User: The site on this target poses a mixed problem: greasy and aromatic side chains lie close to acidic and basic ones, so a binder has to cover the first without leaving the second unpaired. The target is [Ribosomal protein bS18]-alanine N-acetyltransferase, from the FCB group, and the binder is a 92-residue minibinder.
Target sequence: MIQIQDVVIGLMTPLHLPQVLEIERASYPDPWTQATFMRELNASKIAVTIVAHQDDTVCGYIISWMILEEVHIGNVAVASEYRRHGIGRMMMEWLLEEGIQRGCTFSTLEVRRSNQAAQLMYQNLGFRAVGCRKTYYSEPVEDAIVMLKSL
Starting binder: MKNYYEPVEEIKNPSDVYLIIAPFAGVLSPEGIEEMQNILRKVVKEKDEEKKKELIEEFKKLSKKFMDELEENDPEGFQQALQKMFNGGKVQ

The predicted pose of the binder on its target:
């Protein structure tokens, strides 16, 4: 059983990338490449990429951007063996607090219409549905629900 | 090729701003990113629809300038920005 107090959240580094890429390929049909991750790691002004790890094991990661007063949540991924232990929520809470510290006043994300578990998690974090992007996702094609939280 | 990312003609949802800038995050200098953000701050605050359209056109010109410069000087970064414009950041 994973102990949540043993999970550390921090900025992603190149040392994390082999495991991050494994999770990315397992989680998304159109995964980012290592080159894309490396460029985002170097874009520290607005790109905020974080990992949750236990010792040297990456448990999950978030890709986000802080643009103007917005925290935009891009990818949220948790390795399959670490799911349902609150790690996604833990990373989201860390990131939103970082956004508040940087002067952000709201956060947004897109999520598959069919992904009710993720939507419930975001609702429990204070997000609400505010819109829809038709055919936003591919493989399969699916609408996105746009969710927003005031910070 | 599906047209899932066009420059936003108007900001309808709070997250529309992200769709515009995030493709550039890993490929532009901090100064370039700040230049884009300055125009978008004006767009977000502008209440006059005609002035807002002018600011959006100013932003489109800047975006095109940066894409042209990337294509010339950093072809790999250009391809990354294009890919992100079509696929963005996505929560699954």
């Amino acid at each position: 059983m994973i102990q949540i107090q043993d999970v550390v959240i921090g900025l992603m580094t190149p040392l994390h990338l082999p495991q991050v890429l494994e999770i990315e390929r397992a989680s998304y049909p159109d995964p980012w490449t290592q080159a894309t991750f490396m460029r985002e790691l170097n874009a520290s002004k607005i790109a905020v990429t974080i990992v949750a790890h236990q010792d040297d094991t990456v448990c999950g990661y978030i890709i986000s951007w802080m643009i103007l007063e917005e925290v935009h949540i891009g990818n949220v991924a948790v390795a399959s063996e670490y799911r349902r232990h609150g790690i996604g929520r833990m990373m989201m809470e860390w990131l939103l607090e970082e956004g508040i510290q940087r002067g952000c006043t709201f956060s947004t994300l897109e999520v598959r219409r069919s992904n009710q578990a993720a939507q419930l998690m975001y609702q429990n974090l204070g997000f609400r549905a505010v819109g829809c992007r038709k055919t936003y996702y591919s493989e399969p094609v699916e609408d996105a629900i746009v969710m927003l939280k005031s910070l | 090729m599906k047209n899932y990312y066009e420059p936003v003609e108007e900001i309808k949802n709070p997250s529309d701003v992200y769709l515009i800038i995030a493709p550039f995050a890993g490929v532009l200098s901090p100064e370039g990113i700040e230049e884009m953000q300055n125009i978008l701050r004006k767009v977000v605050k502008e209440k006059d629809e005609e002035k807002k359209k002018e600011l959006i056109e100013e932003f489109k010109k800047l975006s095109k300038k940066f894409m042209d410069e990337l294509e010339e000087n950093d072809p790999e970064g250009f391809q990354q920005a294009l890919q992100k414009m079509f696929n963005g950041g996505k929560v699954q």
How do they meet?

Expert: Mostly through helices 2, 3 and 5 of the binder and its C-terminal tail. In helix 2, the binder's Tyr18 packs on the target's Trp65, Ile67 and His72, Ile21 on Ile67, Ala25 on Ile46, and Asp16 pairs with Arg133. Helix 3 covers the target's Ile46 and Leu68. Binder Asp74, in a loop, pairs with target Arg39. All of this, structures and binding effects alike, is computed; nothing here has been measured.

User: The first round is Lys84Met + Val91Phe. Lys84, in helix 5, forms a salt bridge with the target's Glu40, and Val91, in the tail, packs on Gly74. What happens?

Expert: Together they are predicted to boost binding, so both carry forward into the parent. Met84 now packs on the target's Trp32, and Phe91 reaches Trp32, Trp65, Gly74 and Asn75. The salt bridge is gone, but binder Gln80 gains a hydrogen bond to Glu40. The likely gain is more nonpolar and aromatic contact beside the tryptophans, though the round can't divide the credit.

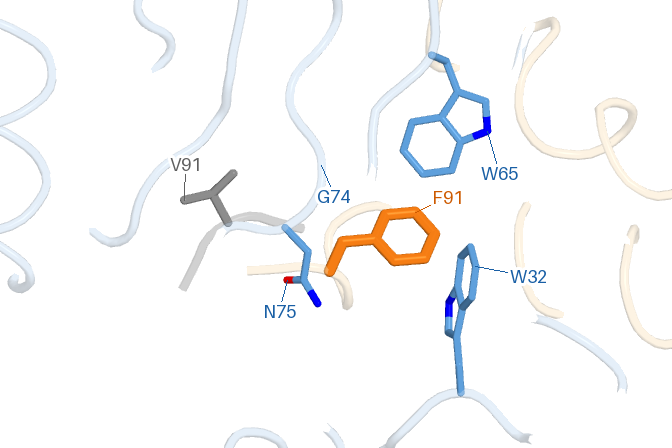
Close-up of Val91Phe, with the old side chain gray, the new one orange and the target's Trp32, Trp65, Gly74 and Asn75 blue; the old binder is laid onto the new pose. Throughout, dashed lines are the polar contacts of just the one model drawn; the text goes by what most predictions agree on, which may be fewer bonds.

User: Next, Ile21Phe + Val27Ala on that parent. Ile21 sits in helix 2 against the target's Ile67; Val27, in the loop after it, only grazes Arg39.

Expert: Computed binding goes down sharply, and the parent stays. Phe21 still packs on Ile67 and adds Ile46, while Ala27 has no lasting contact. Elsewhere, Gly26 loses its backbone hydrogen bond to Glu40, and Gln37 loses its bond to the backbone of Leu68. Perhaps the bulkier ring fits poorly here, but Val27Ala came with it, so the cause stays open.

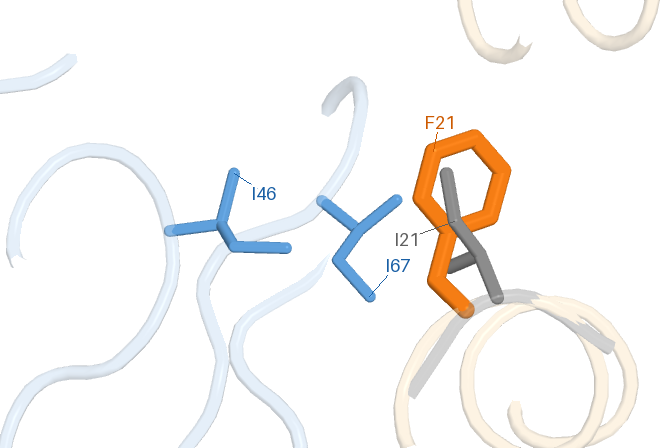
Close-up of Ile21Phe beside the target's Ile46 and Ile67.

User: What about Ala25Phe + Gly26His, at the end of helix 2 and the start of the loop? Ala25 packs on the target's Ile46 and its backbone bonds to Ser44; Gly26 makes a backbone hydrogen bond to Glu40.

Expert: The pair is predicted to be strongly deleterious. The model can't place either new side chain reliably, so there are no new contacts to interpret. Two small residues become two large ones, and crowding is a reasonable guess.

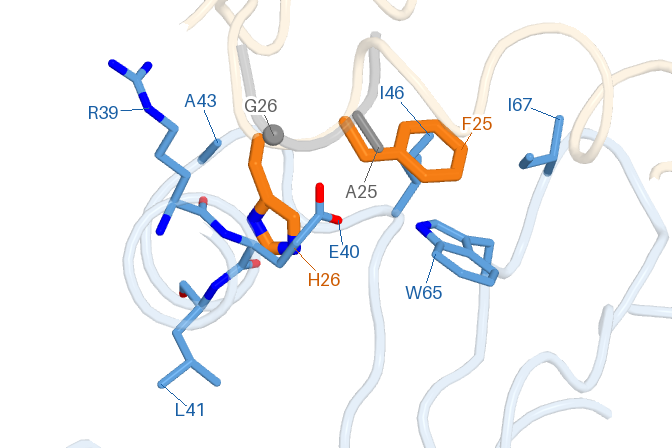
Close-up of Ala25Phe and Gly26His near the target's Arg39, Glu40, Leu41, Ala43, Ile46, Trp65 and Ile67, with the variant laid onto the earlier design's pose.

User: Now a single mutation in helix 3, Arg41Tyr. Arg41 packs on the target's Leu68.

Expert: Predicted binding is greatly reduced. Tyr41 still packs on Leu68, but nearby Gln37 loses its hydrogen bond to that residue's backbone. The swap also removes a positive charge, yet the contacts alone don't account for so large a drop.

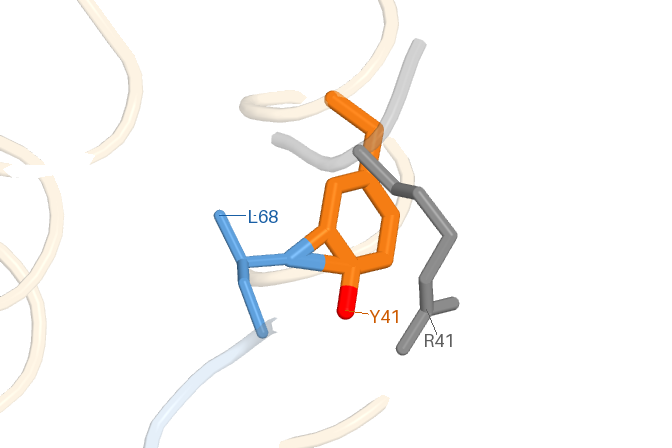
Close-up of Arg41Tyr beside the target's Leu68.

User: So the parent still differs from the start only by Met84 and Phe91. Take Glu72Lys, in helix 4, + Gln83His, in helix 5. Neither old residue has a steady contact with the target.

Expert: Computed binding goes up, and both mutations join the parent. Lys72 still touches nothing steadily, whereas His83 forms a hydrogen bond to the target's Asp30. That new polar contact with an acidic residue is the visible candidate for the gain, but Lys72 can't be ruled out.

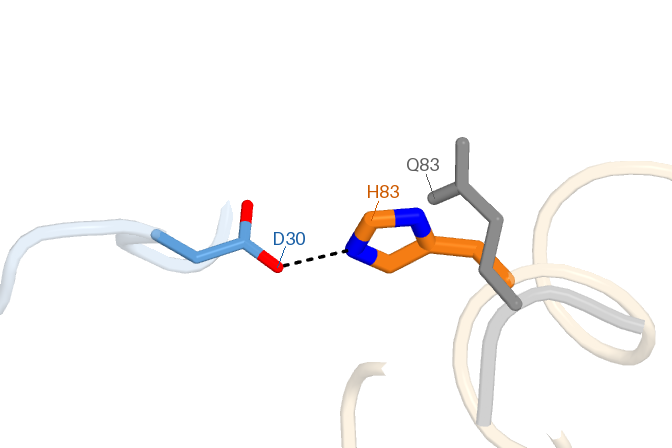
Close-up of Gln83His beside the target's Asp30.

User: Gln37Leu, in helix 3, comes next. Gln37 packs on the target's Leu68 and also hydrogen-bonds to its backbone.

Expert: The mutation is predicted to diminish binding. Leu37 keeps the packing on Leu68 but can't make the hydrogen bond. Losing that polar contact probably matters here more than any gain in greasiness.

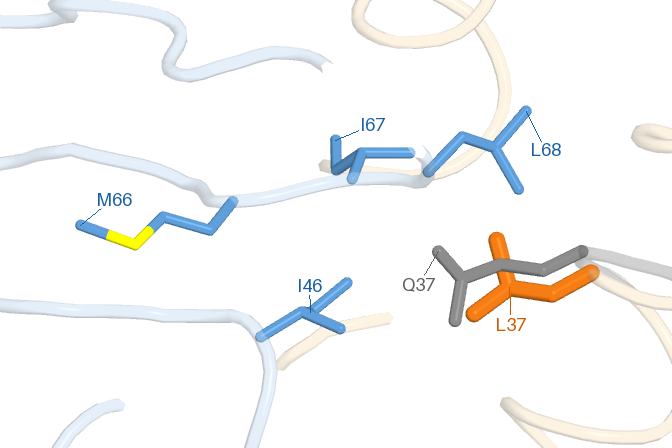
Close-up of Gln37Leu near the target's Ile46, Met66, Ile67 and Leu68.

User: Then Tyr18Phe + Ala25Leu, both in helix 2. Tyr18 packs on the target's Trp65, Ile67 and His72, and Ala25 on Ile46.

Expert: Predicted binding is reduced. Phe18 keeps all three of tyrosine's contacts, while Leu25 turns from Ile46 to Trp65. Binder Leu19 gains Arg133, but Ala22 loses Trp65, and Gln37 and Gln80 lose their hydrogen bonds to Leu68 and Glu40. The larger residue at 25 may disturb its neighbors, though the lost tyrosine hydroxyl could also contribute.

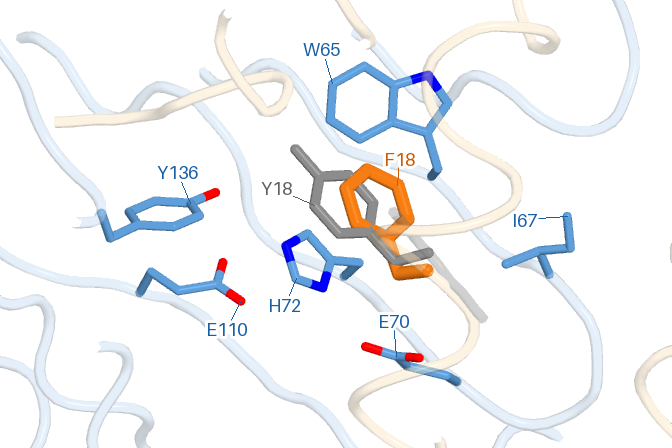
Close-up of Tyr18Phe near the target's Trp65, Ile67, Glu70, His72, Glu110 and Tyr136.

User: What if the tail becomes more aromatic, with Lys90Tyr + Gln92Tyr? Lys90 packs on the target's Tyr136 and Tyr137; Gln92 lightly touches several residues, among them Glu110, Arg112 and Asn115.

Expert: The double change is predicted to be deleterious. Tyr90 moves to Trp32, and Tyr92 packs on Tyr28. Phe91 picks up Tyr136 but gives up Trp32 and Asn75, and Gln80 gives up Arg39. The new rings may be competing with Phe91 for space, and neither can be blamed alone.

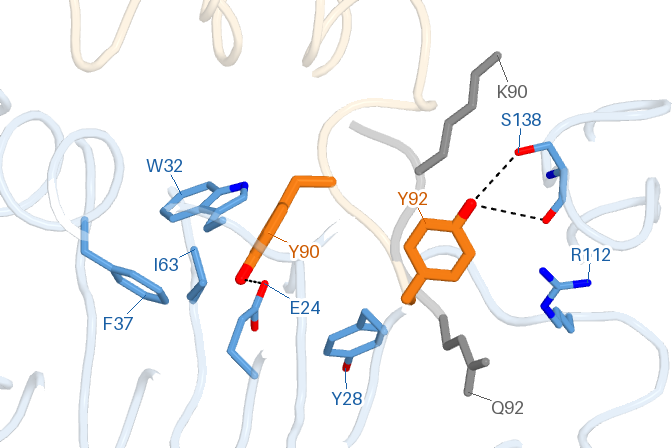
Close-up of Lys90Tyr and Gln92Tyr near the target's Glu24, Tyr28, Trp32, Phe37, Ile63, Arg112 and Ser138.

User: Back in helix 2, Tyr18Arg + Ala22Leu. Tyr18 has the contacts described before, and Ala22 packs on the target's Trp65.

Expert: Computed binding falls steeply. Arg18 forms a salt bridge with the target's Glu70, and Leu22 covers Trp65, Ile67 and His72. Contacts from Pro14, Ser15 and Val17 disappear, while Leu40 gains Leu68. The new ion pair evidently doesn't make up for what is lost, perhaps the aromatic ring at 18, but the two mutations aren't separated.

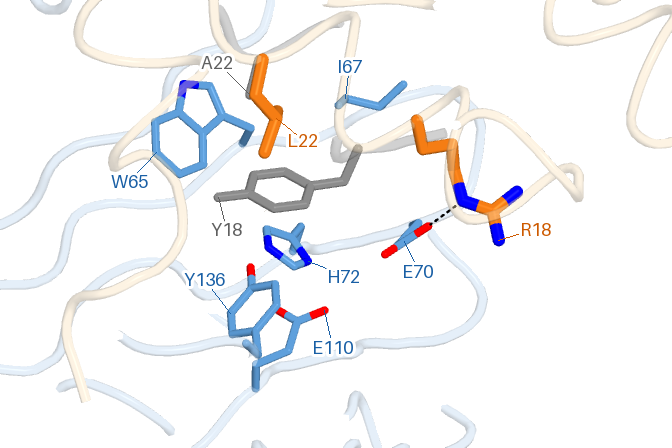
Close-up of Tyr18Arg and Ala22Leu near the target's Trp65, Ile67, Glu70, His72, Glu110 and Tyr136.

User: Gly26Ser + Gln37Tyr is next. Gly26 offers its backbone to the target's Glu40, and Gln37 both packs on Leu68 and bonds to its backbone.

Expert: This pair is predicted to weaken binding severely. Neither new residue is placed with confidence. Tyrosine is much bulkier than glutamine, so a poor fit in helix 3 is plausible, but the serine may share the blame.

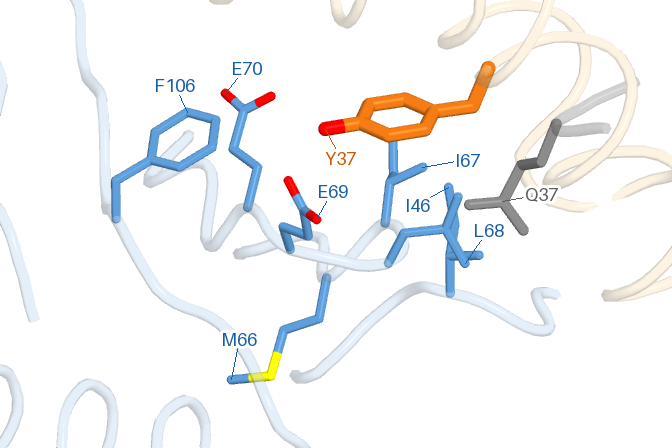
Close-up of Gln37Tyr near the target's Ile46, Met66, Ile67, Leu68, Glu69, Glu70 and Phe106.

User: Val44Lys, further along helix 3, stands alone. Val44 has no steady contact with the target.

Expert: Predicted binding is reduced, even though Lys44 gains a salt bridge with the target's Glu69. The contacts don't explain the loss; they show only that an added ion pair is no guarantee of a better prediction.

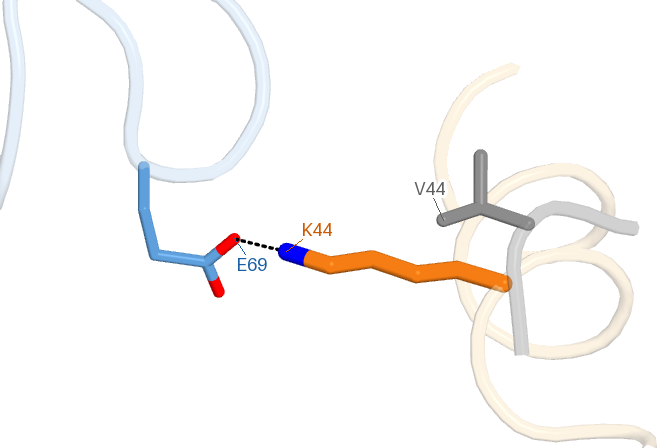
Close-up of Val44Lys beside the target's Glu69.

User: The parent still carries Met84, Phe91, Lys72 and His83. Now try Pro23Glu, within helix 2, where the proline makes no steady contact.

Expert: It is predicted to be beneficial, and Glu23 joins the parent. Glu23 itself only skims the target's Tyr136. Around it, Tyr18 gains Glu70 and Phe106 and Leu19 gains Arg133, while Pro14, Ser15 and Val17 lose Phe106, Thr108 and Leu68. Since proline suits the middle of a helix poorly, the benefit may come from a better-formed helix rather than from direct contact.

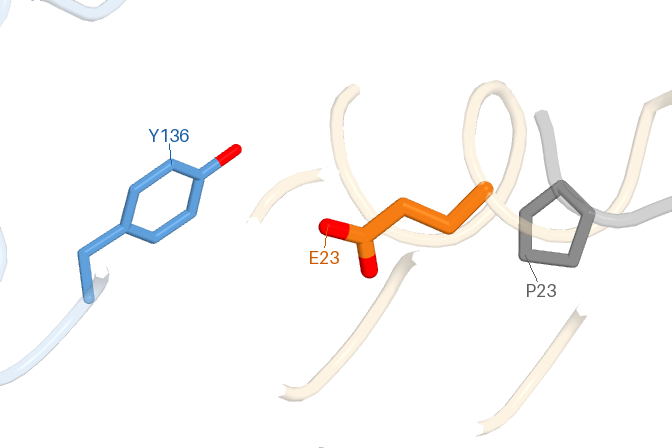
Close-up of Pro23Glu beside the target's Tyr136.

User: Leu19 now packs on the target's Arg133. What does Leu19Tyr do?

Expert: It is predicted to be deleterious. Tyr19 leaves Arg133 for His72. Ser15, Tyr18 and Gln37 gain contacts with Thr108, Leu68 and Ile67, so the count of neighbors doesn't explain the result. The larger ring may simply suit this spot less well than leucine.

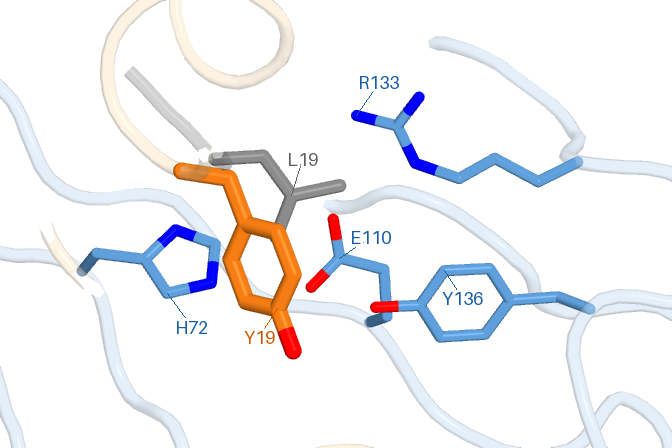
Close-up of Leu19Tyr near the target's His72, Glu110, Arg133 and Tyr136.

User: Val44Lys returns, now joined by Phe91Val. In this parent Val44 is still free of the target, and Phe91 packs on Tyr28.

Expert: Computed binding goes down. Lys44 again pairs with Glu69. Val91 packs on Pro29 instead of Tyr28, and Gln92 loses its backbone-to-backbone hydrogen bond with Arg112. A smaller, non-aromatic residue at 91 may hold the tail less well, but Val44Lys was already unfavorable alone on an earlier parent.

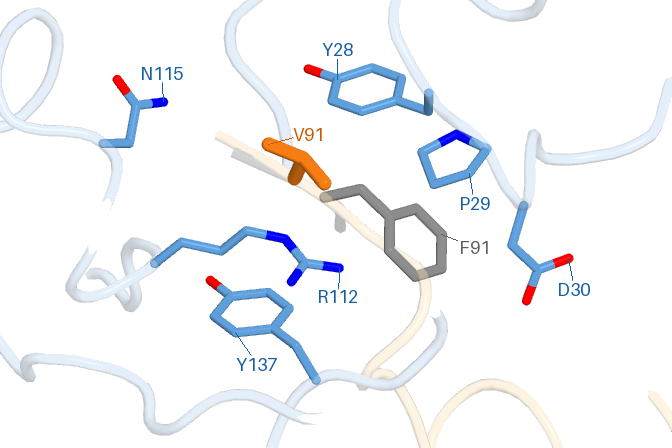
Close-up of Phe91Val near the target's Tyr28, Pro29, Asp30, Arg112, Asn115 and Tyr137.

User: Consider the tail's Lys90Glu alone. Lys90 now makes only light contact with the target's Trp32 and Tyr137.

Expert: Predicted binding is reduced, and the whole pose shifts. Glu90 lightly touches the target's Arg83 and Asn115. Binder His83 loses Asp30 and Met84 loses Trp65, while Leu19, Ala25 and Met85 gain His72, Trp65 and Asp30. Reversing the charge seems unhelpful, perhaps because it upsets the helix 5 contacts.

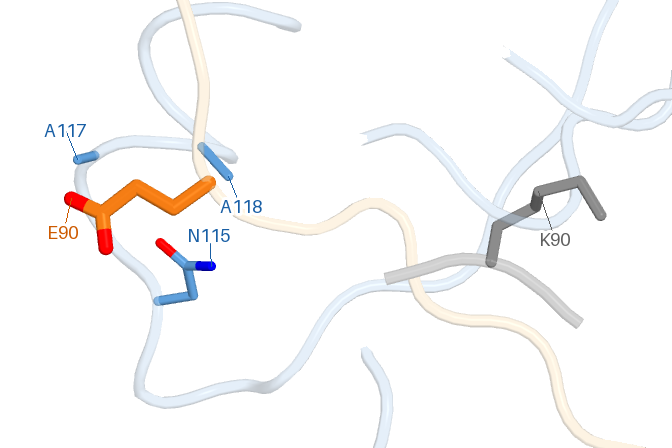
Close-up of Lys90Glu near the target's Asn115, Ala117 and Ala118, with the old binder laid onto the new pose.

User: Asp74Ser + Gln92Glu touches two polar anchors. Asp74 pairs with the target's Arg39; Gln92 packs on Val111 and Tyr122 and hydrogen-bonds with Glu110, Arg112, Asn115 and Tyr122.

Expert: The pair is predicted to diminish binding drastically. Ser74 has no steady contact. Glu92 keeps a backbone bond to Asn115 and finds the target's Val78 and Arg83, but loses the rest of glutamine's network. Gln80 gains a bond to Arg39, Lys90 one to Asn75, and Leu19 packs on His72. Losing the charge at 74 likely hurts, though its share can't be isolated.

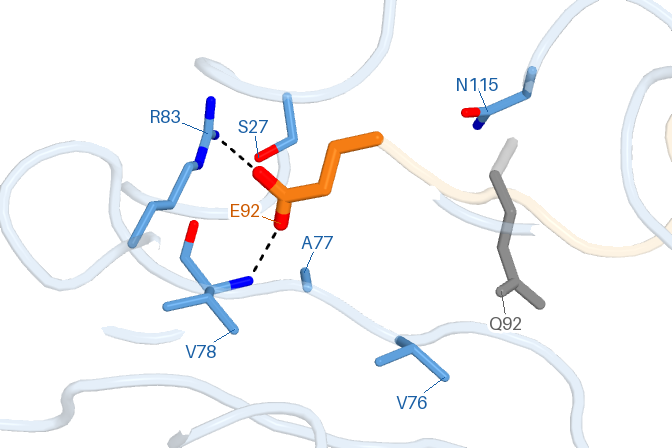
Close-up of Gln92Glu near the target's Ser27, Val76, Ala77, Val78, Arg83 and Asn115, with the old binder laid onto the new pose.

User: Leu40Phe, in helix 3, + Lys90Tyr, in the tail? Leu40 packs on the target's Leu68, and Lys90 is still only in light contact.

Expert: Computed binding drops, again with a shifted pose. Phe40 stays on Leu68. Tyr90 packs on Ser27 and Tyr28, with hydrogen bonds to Ser27 and Val78. Leu19, Ala25 and Phe91's neighbor Phe86 gain His72, Trp65 and Trp32, but His83 again loses Asp30 and Met84 loses Trp65. The tyrosine's new contacts may come at the expense of helix 5.

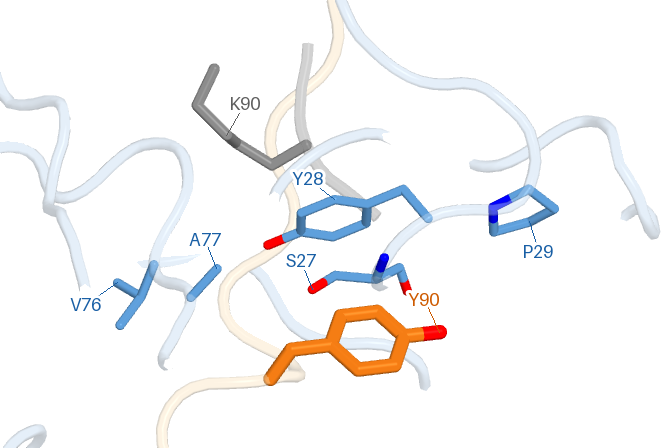
Close-up of Lys90Tyr near the target's Ser27, Tyr28, Pro29, Val76 and Ala77, with the old binder laid onto the new pose.

User: And Ile33Gly, in helix 3, + His83Lys, in helix 5? Ile33 packs on the target's Ile46; His83 packs on and hydrogen-bonds to Asp30.

Expert: The pair is predicted to be highly deleterious, with neither new residue confidently placed. Glycine removes the side chain that covers Ile46, which is a likely part of the loss; the lysine's part is unknown.

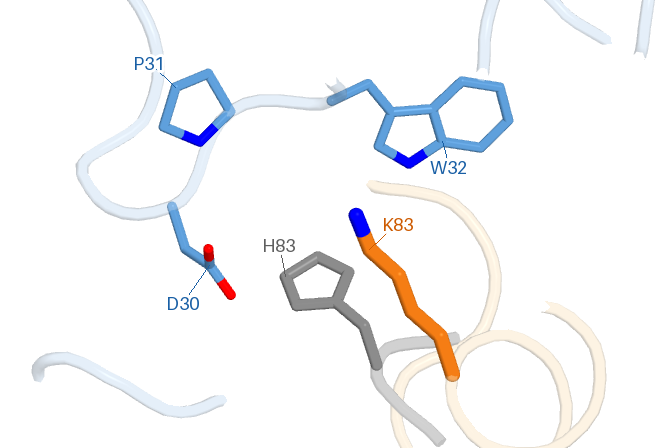
Close-up of His83Lys near the target's Asp30, Pro31 and Trp32.

User: Which design is the overall best, then?

Expert: The parent from the Pro23Glu round, carrying Pro23Glu, Glu72Lys, Gln83His, Lys84Met and Val91Phe. Its predicted binding is far better than the starting design's.
Best design: MKNYYEPVEEIKNPSDVYLIIAEFAGVLSPEGIEEMQNILRKVVKEKDEEKKKELIEEFKKLSKKFMDELEKNDPEGFQQALHMMFNGGKFQ

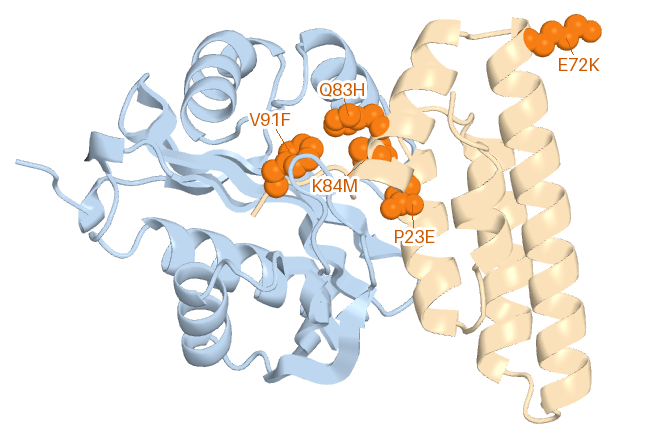
The whole final complex, with the target pale blue, the binder pale orange and the side chains that differ from the start as orange spheres.

User: What does this target want from a binder?

Expert: The predictions favor a snug, mostly nonpolar core with polar anchors at its edges. In helix 2, they favor Tyr18, Leu19 and Ile21, with small residues at Ala22, Ala25 and Gly26; every round that changes these scores worse, though only Leu19Tyr was tried alone. Within that helix, glutamate is preferred to proline at 23.

In helix 3, Ile33 and Leu40 cover the target's Ile46 and Leu68. Gln37 and Arg41 are best left alone: leucine at 37 and tyrosine at 41 each lose on their own. Gln37's hydrogen bond is absent from the final model, however, so its value is uncertain.

In helix 5, a nonpolar Met84 suits the target's Trp32 and Trp65, and His83 suits Asp30. The tail favors an aromatic residue at 91, while glutamate at 90 is unfavorable. Keeping Asp74 opposite Arg39 and Gln92 in its polar network also looks wise, though those two were never changed singly.

What to avoid is bulk where the helix sits close, and charge added for its own sake: new salt bridges at 18 and 44 both came with weaker predicted binding.